The target is a bacterial cysteine-rich CPCC domain-containing protein.

Target sequence: MYPCQCCGYLTLGENTRDTYEICDVCFWEDDVVQNYDPNFSGGANDPSLNDAKNNYIKYKVADKKNKKFVRNPYSHEIPKK

Starting antibody Fv, numbered sequentially along each chain (H: marks heavy, L: light, and target residues carry no prefix): VH: QVQLVQSGAEVKKPGSSVKVSCKVSGGTQRKYPINWVRQAPGQGLEWMGRIVSVPESGNYAQKFQGRVTITADESTSTAYMELSSLRSEDTAVYYCARPRGRGQYPIWGQGTMVTVSS VL: DIQMTQSPSSLSASVGDRVTITCQASQDLPIFVNWYQHKPGKAPNLLISDSSNLVTGVPSRFSGSGSGTHFTFTISSLQPEDIATYYCQHPLDKDPGTFGQGTKLEIK

Every structure and outcome here is computed rather than measured, so even a plausible effect on binding remains a prediction.

## Variant 1: three loops

The substitutions are H:V52→I, H:G101→P and L:L92→R. H:V52 rests against I22, H:G101 only grazes R17, D18 and T19, and L:L92 lies against V33 and F40.

The variant is inferior by the score, and the starting design remains the incumbent. The isoleucine and arginine keep their predecessors' partners and the proline meets T19, but H:R98 loses its salt bridge to E14. Stiffening CDR-H3 or placing charge on a hydrophobic patch could each be responsible.

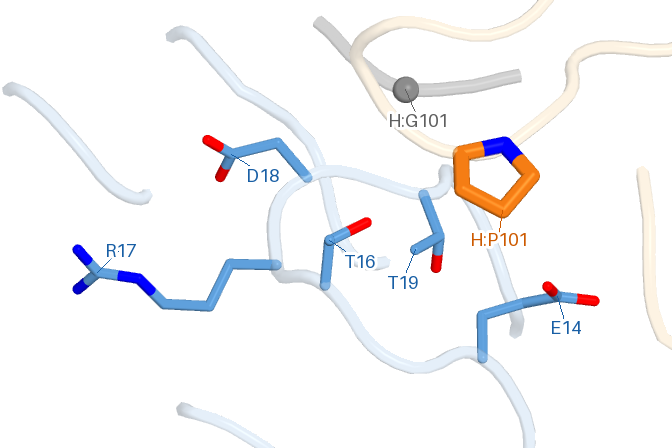
H:G101→P near E14 and T16 to T19, with the old side chain gray, the new one orange and target residues blue. Throughout, dashed lines are the polar contacts of just the one model drawn; the description keeps to bonds found in a majority of the models.

## Variant 2: an arginine in CDR-H3

H:R102→N replaces a residue that holds D18 through a salt bridge and a backbone hydrogen bond.

The prediction is essentially unchanged, so the incumbent stays. The asparagine hydrogen-bonds to N15 instead, and the H:R98 bridge again disappears. Either the new contact compensates or these charge pairs contribute little.

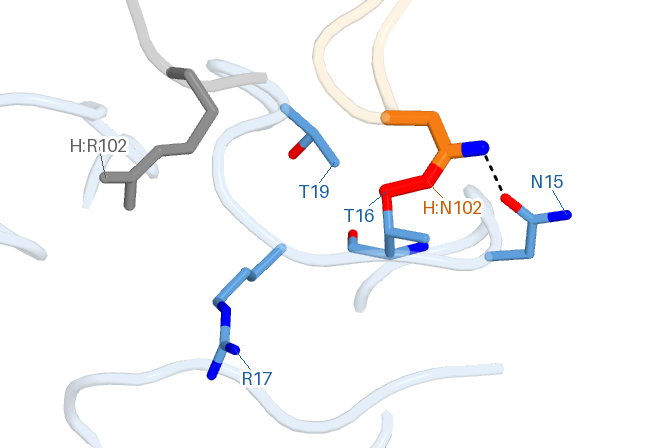
H:R102→N near N15, T16, R17 and T19, with the old binder laid onto the new pose.

## Variant 3: two glycines and a valine

This variant combines H:R100→G, L:P30→V and L:D93→G. H:R100 just brushes E14 and T19, while L:P30 touches Y36 and hydrogen-bonds to it through the backbone. L:D93 lies against Y20 and A44, near the similarly negative E29.

It comes out ahead in the prediction and becomes the incumbent, carrying all three substitutions forward. H:G100 makes little contact and L:V30 none that lasts, but the backbone of L:G93 hydrogen-bonds to Y20 and D31, and H:G103 gains a backbone bond with D18. Relief of repulsion from E29 is an attractive explanation, though no substitution is tested alone.

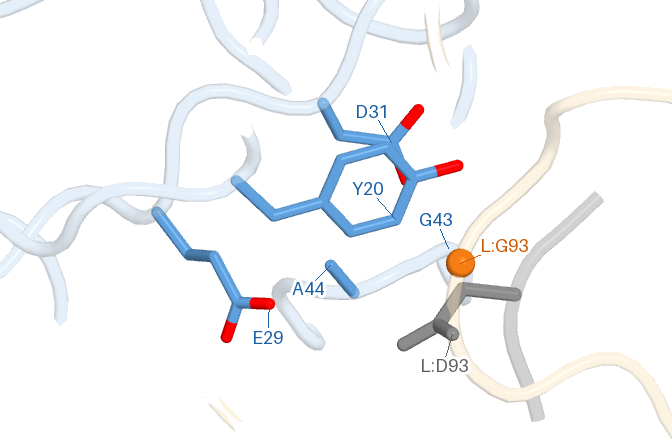
L:D93→G among Y20, E29, D31, G43 and A44.

## Variant 4: two truncations and a hydroxyl

Next come H:V54→A, H:R102→G and L:F32→Y. The original residues contact F27, D18 and V32, respectively.

The incumbent is superior by the score and is retained. The tyrosine still meets V32, but the alanine no longer reaches F27, the glycine only skims T16, and L:L92 leaves V33 and F40. Reduced hydrophobic contact may explain the decline.

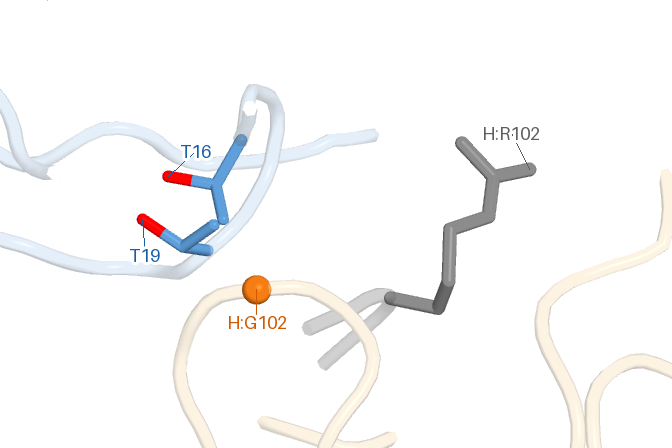
H:R102→G near T16 and T19, with the old binder laid onto the new pose.

## Variant 5: around Y20 and E29

H:P33→Y, H:R50→H and H:P99→L alter one neighborhood. Both prolines lie against Y20, H:P33 also touches E29, and H:R50 forms a salt bridge with E29.

This variant falls far behind in the prediction and is dropped. No reliable binding arrangement emerges, so its contacts are unknown. Larger side chains may crowd Y20, losing prolines may loosen the loops, and histidine, mostly neutral, is a poor replacement for arginine's charge.

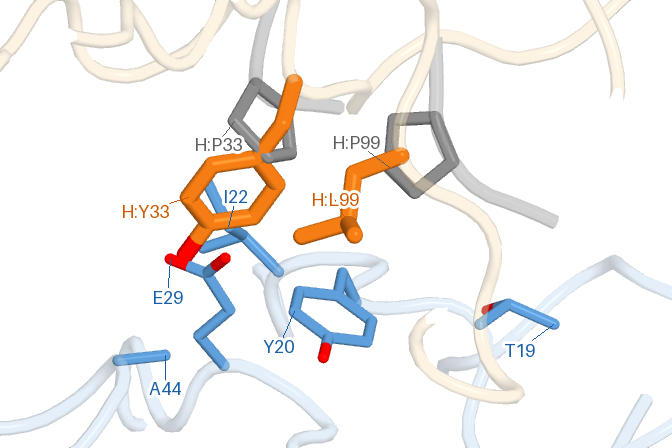
H:P33→Y and H:P99→L near T19, Y20, I22, E29 and A44, with the variant laid onto the earlier design's pose.

## Variant 6: opposite I22

H:V52→P changes the CDR-H2 valine that rests on the target's strand residue I22.

The two designs are level by the score, and the valine stays. Proline only brushes I22 and E29, while H:R30 takes over the E21 salt bridge from H:K31. Close packing here seems dispensable when the replacement is compact.

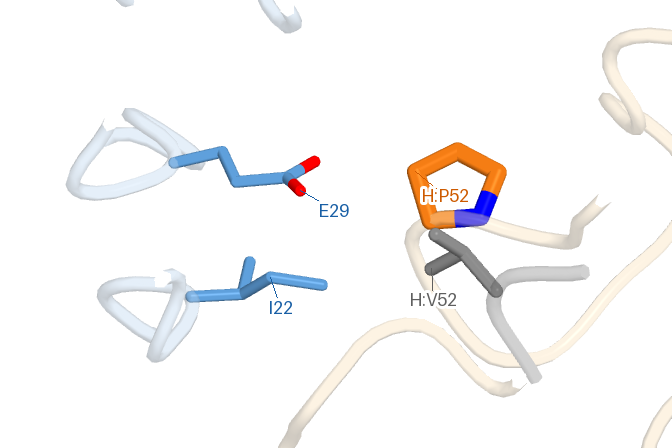
H:V52→P beside I22 and E29.

## Variant 7: the light-chain surface

The substitutions are L:I31→M, L:L92→Q and L:K94→Y. L:I31 touches Y36, and L:L92 touches V33, F40 and G43. L:K94 lies along G43 and A44 and pairs with D46.

The prediction hardly moves, and none is kept. Methionine spreads across helical V32, V33 and Y36, glutamine retains only a faint contact with V33, and tyrosine covers G43 and A44 without the salt bridge. Gains on the helix may offset the losses.

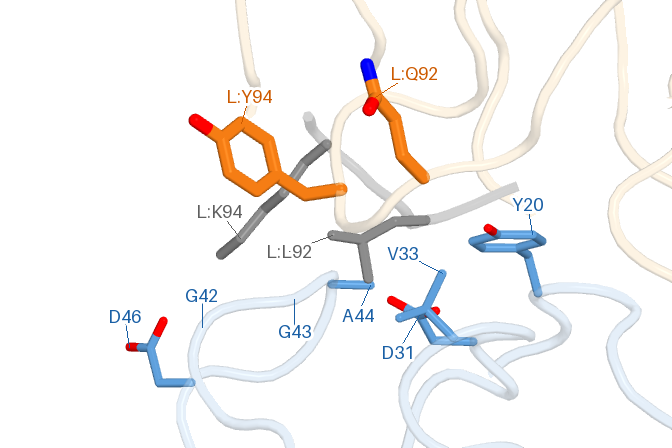
L:K94→Y and L:L92→Q near Y20, D31, V33, G42 to A44 and D46.

## Variant 8: CDR-H1 and CDR-H3

Here H:K31→Y and H:Y32→G accompany H:G100→N. H:K31 forms salt bridges with E21 and D24 and hydrogen-bonds to the backbone of T11 and I22. H:Y32 lies against E14, T19 and E21 and hydrogen-bonds to E14, whereas H:G100 scarcely meets the target.

By the score the variant is greatly inferior, and it is discarded. The model cannot place it with confidence. Removing a well-connected lysine and its aromatic neighbor together probably dismantles an anchor, although the asparagine may contribute.

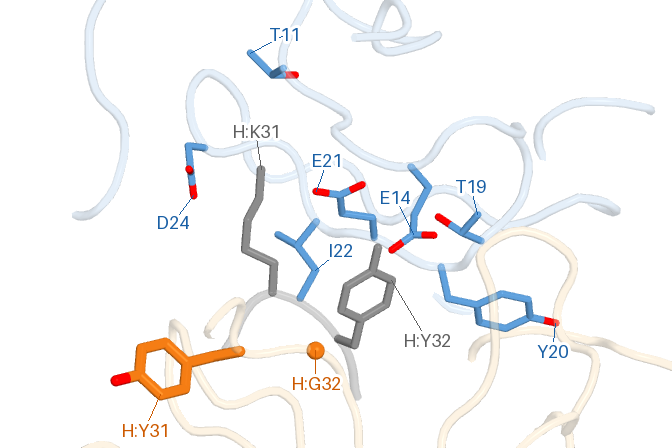
H:K31→Y and H:Y32→G near T11, E14, T19 to I22 and D24, with the variant laid onto the earlier design's pose.

## Variant 9: CDR-H2 and CDR-L3

This set is H:V54→L, L:P91→D and L:L92→F. H:V54 touches F27, L:P91 touches V32 and offers a backbone hydrogen bond to Y20, and L:L92 covers V33, F40 and G43.

It finishes about even with the incumbent, which stands. Leucine reaches both F27 and F69, aspartate lies against Y20, and phenylalanine keeps V33 and F40. The backbone bonds from CDR-H3 to D18 vanish, perhaps cancelling any benefit from the larger hydrophobic residues.

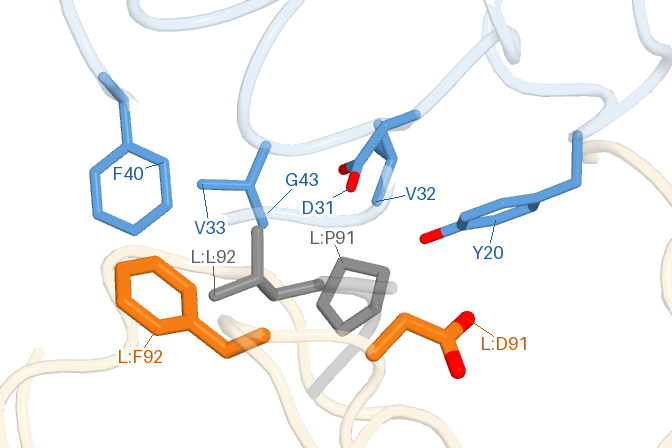
L:P91→D and L:L92→F near Y20, D31 to V33, F40 and G43.

## Variant 10: rings added and removed

H:V52→Y, H:G100→H and L:F32→L replace residues that rest on I22, graze D18 and T19, and touch V32, respectively.

The result is far behind in the prediction and is not adopted. Tyrosine hydrogen-bonds to E29 and histidine to E14, while leucine makes no stable contact. Meanwhile H:P33 and L:P91 lose interactions with Y20. The added bulk may displace neighboring residues at a cost that new hydrogen bonds cannot repay.

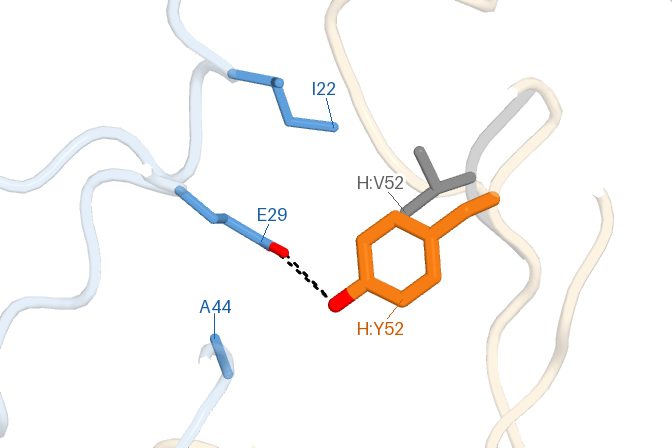
H:V52→Y near I22, E29 and A44.

## Variant 11: tryptophan, leucine and threonine

The variant carries H:Y32→W, H:R50→L and L:I31→T. The tyrosine sits against E14, T19 and E21, the arginine pairs with E29, and the isoleucine touches Y36.

It proves markedly inferior by the score, leaving the incumbent in place. Its position on the target is too uncertain to assign contacts. An oversized ring and the removal of E29's charge partner are both plausible causes.

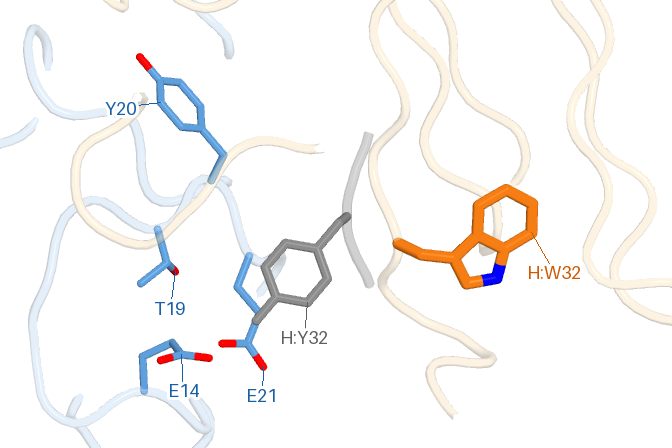
H:Y32→W near E14 and T19 to E21.

## Variant 12: opposite E29

H:R50→L is now tested alone, replacing the arginine that bridges to E29.

The variant comes out behind, and arginine is retained. Leucine finds no lasting target contact, which suggests that the salt bridge matters. The decline is smaller than in variant 11, so the other substitutions there probably added to the damage.

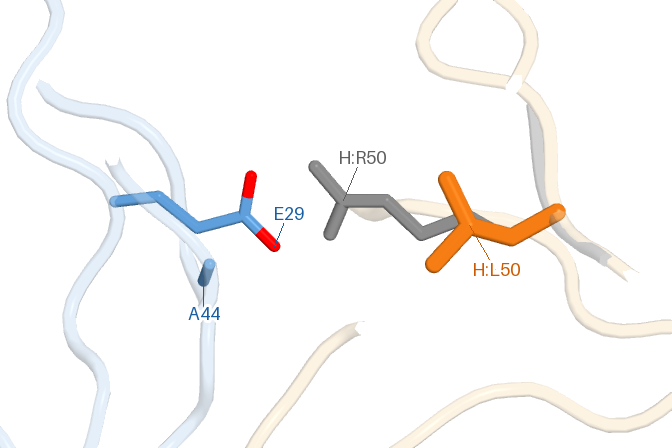
H:R50→L near E29 and A44.

## Variant 13: a hydroxyl in CDR-H1

H:Y32→F removes the hydroxyl from a ring that lies against E14, T19 and E21 and hydrogen-bonds to E14.

Phenylalanine is superior by the score, making this variant the incumbent. It keeps all the packing partners without the hydrogen bond, and H:V54 gains contact with F69. The bond may not repay the cost of stripping water from the hydroxyl. Glycine and tryptophan, both tried alongside other substitutions, fared badly, consistent with a preference for a ring of this size.

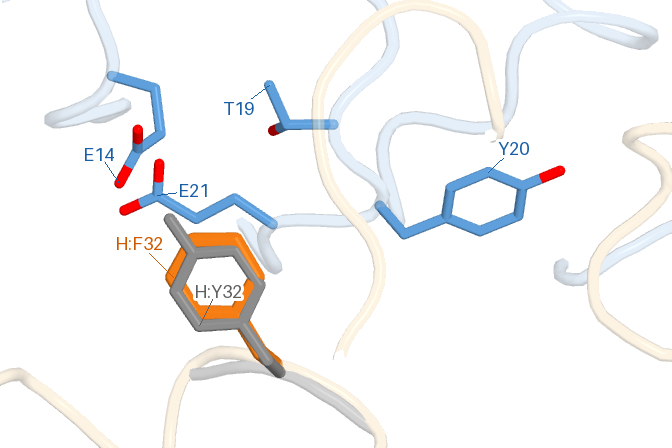
H:Y32→F beside E14 and T19 to E21.

## Variant 14: beside D18 and V33

H:R102→N and H:G103→L are combined with L:L92→Q. Both heavy-chain residues make backbone bonds with D18, and the arginine also forms a salt bridge with it while sitting near the positive R17. L:L92 touches V33 and F40.

The incumbent stays ahead in the prediction. The variant loses both backbone bonds and the salt bridge, its new leucine just grazes D18 and Y20, and glutamine keeps only V33. Since the asparagine and glutamine each appeared in neutral variants, suspicion falls on H:L103 or the combination.

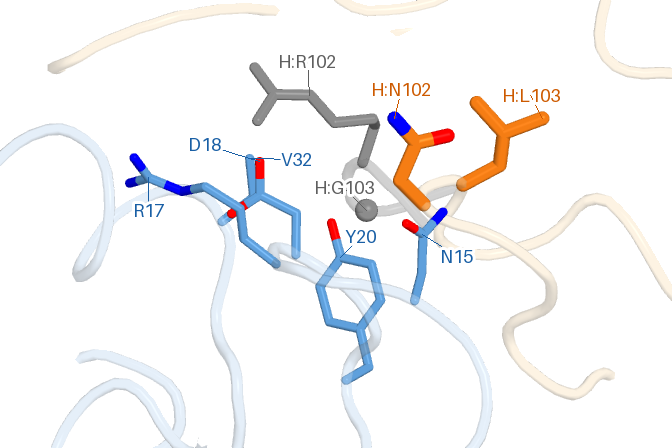
H:R102→N and H:G103→L near N15, R17, D18, Y20 and V32.

## Variant 15: opposite V32

L:F32→D puts an acid in place of the ring that touches V32.

The score is practically unaffected, and phenylalanine stays. Aspartate makes no persistent contact, so the ring appears dispensable. The declines in variants 4 and 10 therefore more likely arose from their heavy-chain substitutions.

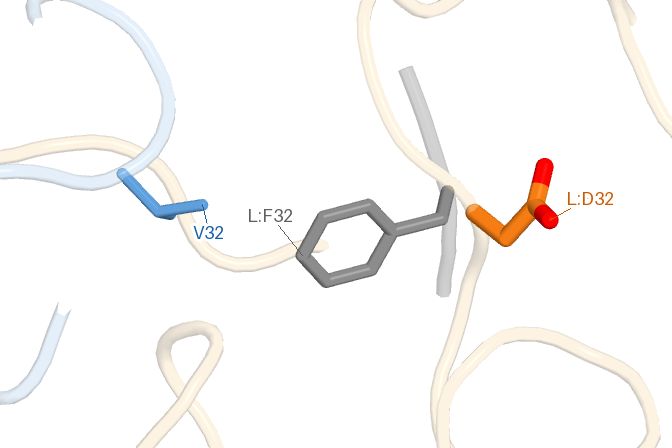
L:F32→D near V32.

## Variant 16: two threonines and a proline

The substitutions are H:P55→T, H:S57→T and H:G103→P. H:P55 lies against F27, N66 and F69, H:S57 has no regular partner, and H:G103 bonds to the backbone of D18.

This variant comes out ahead and becomes the incumbent. H:T55 keeps F27 and F69, while H:T57 and H:P103 make no sustained contact. The backbone bonds to D18 disappear, H:R102 meets E14, L:F32 reaches Y36, and L:D50 comes near the like-charged D18. These contacts do not clearly explain the gain, which may reflect altered loop shape.

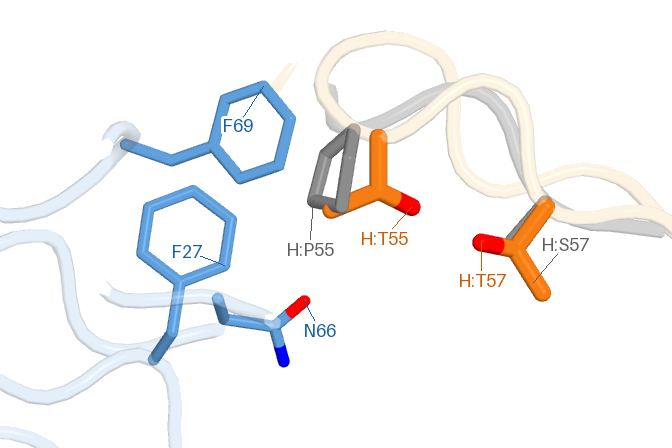
H:P55→T and H:S57→T near F27, N66 and F69.

## The resulting design

Variant 16 is the best overall, far superior to the start by the score and with a confidently modelled interface. It carries H:Y32→F, H:P55→T, H:S57→T, H:R100→G, H:G103→P, L:P30→V and L:D93→G.

Final sequence: VH: QVQLVQSGAEVKKPGSSVKVSCKVSGGTQRKFPINWVRQAPGQGLEWMGRIVSVTETGNYAQKFQGRVTITADESTSTAYMELSSLRSEDTAVYYCARPGGRPQYPIWGQGTMVTVSS VL: DIQMTQSPSSLSASVGDRVTITCQASQDLVIFVNWYQHKPGKAPNLLISDSSNLVTGVPSRFSGSGSGTHFTFTISSLQPEDIATYYCQHPLGKDPGTFGQGTKLEIK

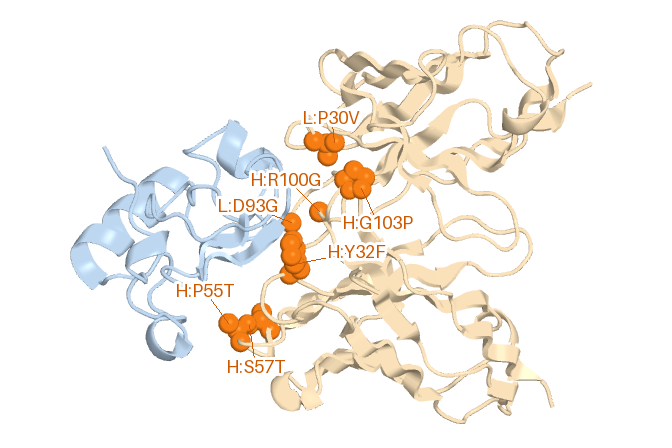
The whole final complex, with the target pale blue, the binder pale orange and side chains that differ from the start as orange spheres.

## What this target wants

The predictions favor positive side chains facing the target's acidic E21, D24 and E29. The clearest case is H:R50 opposite E29, while H:R30 and H:K31 serve D24 and E21. Phenylalanine is preferred to tyrosine at H:32, against Y20 and E21, and the prolines at H:33 and H:99 appear worth keeping.

On weaker evidence from combined substitutions, the predictions favor a compact residue at H:52 opposite I22, valine or leucine at H:54 opposite F27 and F69, and glycine at H:100 and L:93. The light chain covers V32, Y36 and F40 with hydrophobic residues and pairs L:K94 with D46, but tolerates more variety, as does H:102.

The changes to avoid are removing the charge at H:50, stripping H:31 and H:32 together, and probably adding bulk around Y20 and I22 or placing an acid beside E29. Extra hydrogen bonds alone do not ensure better predicted binding.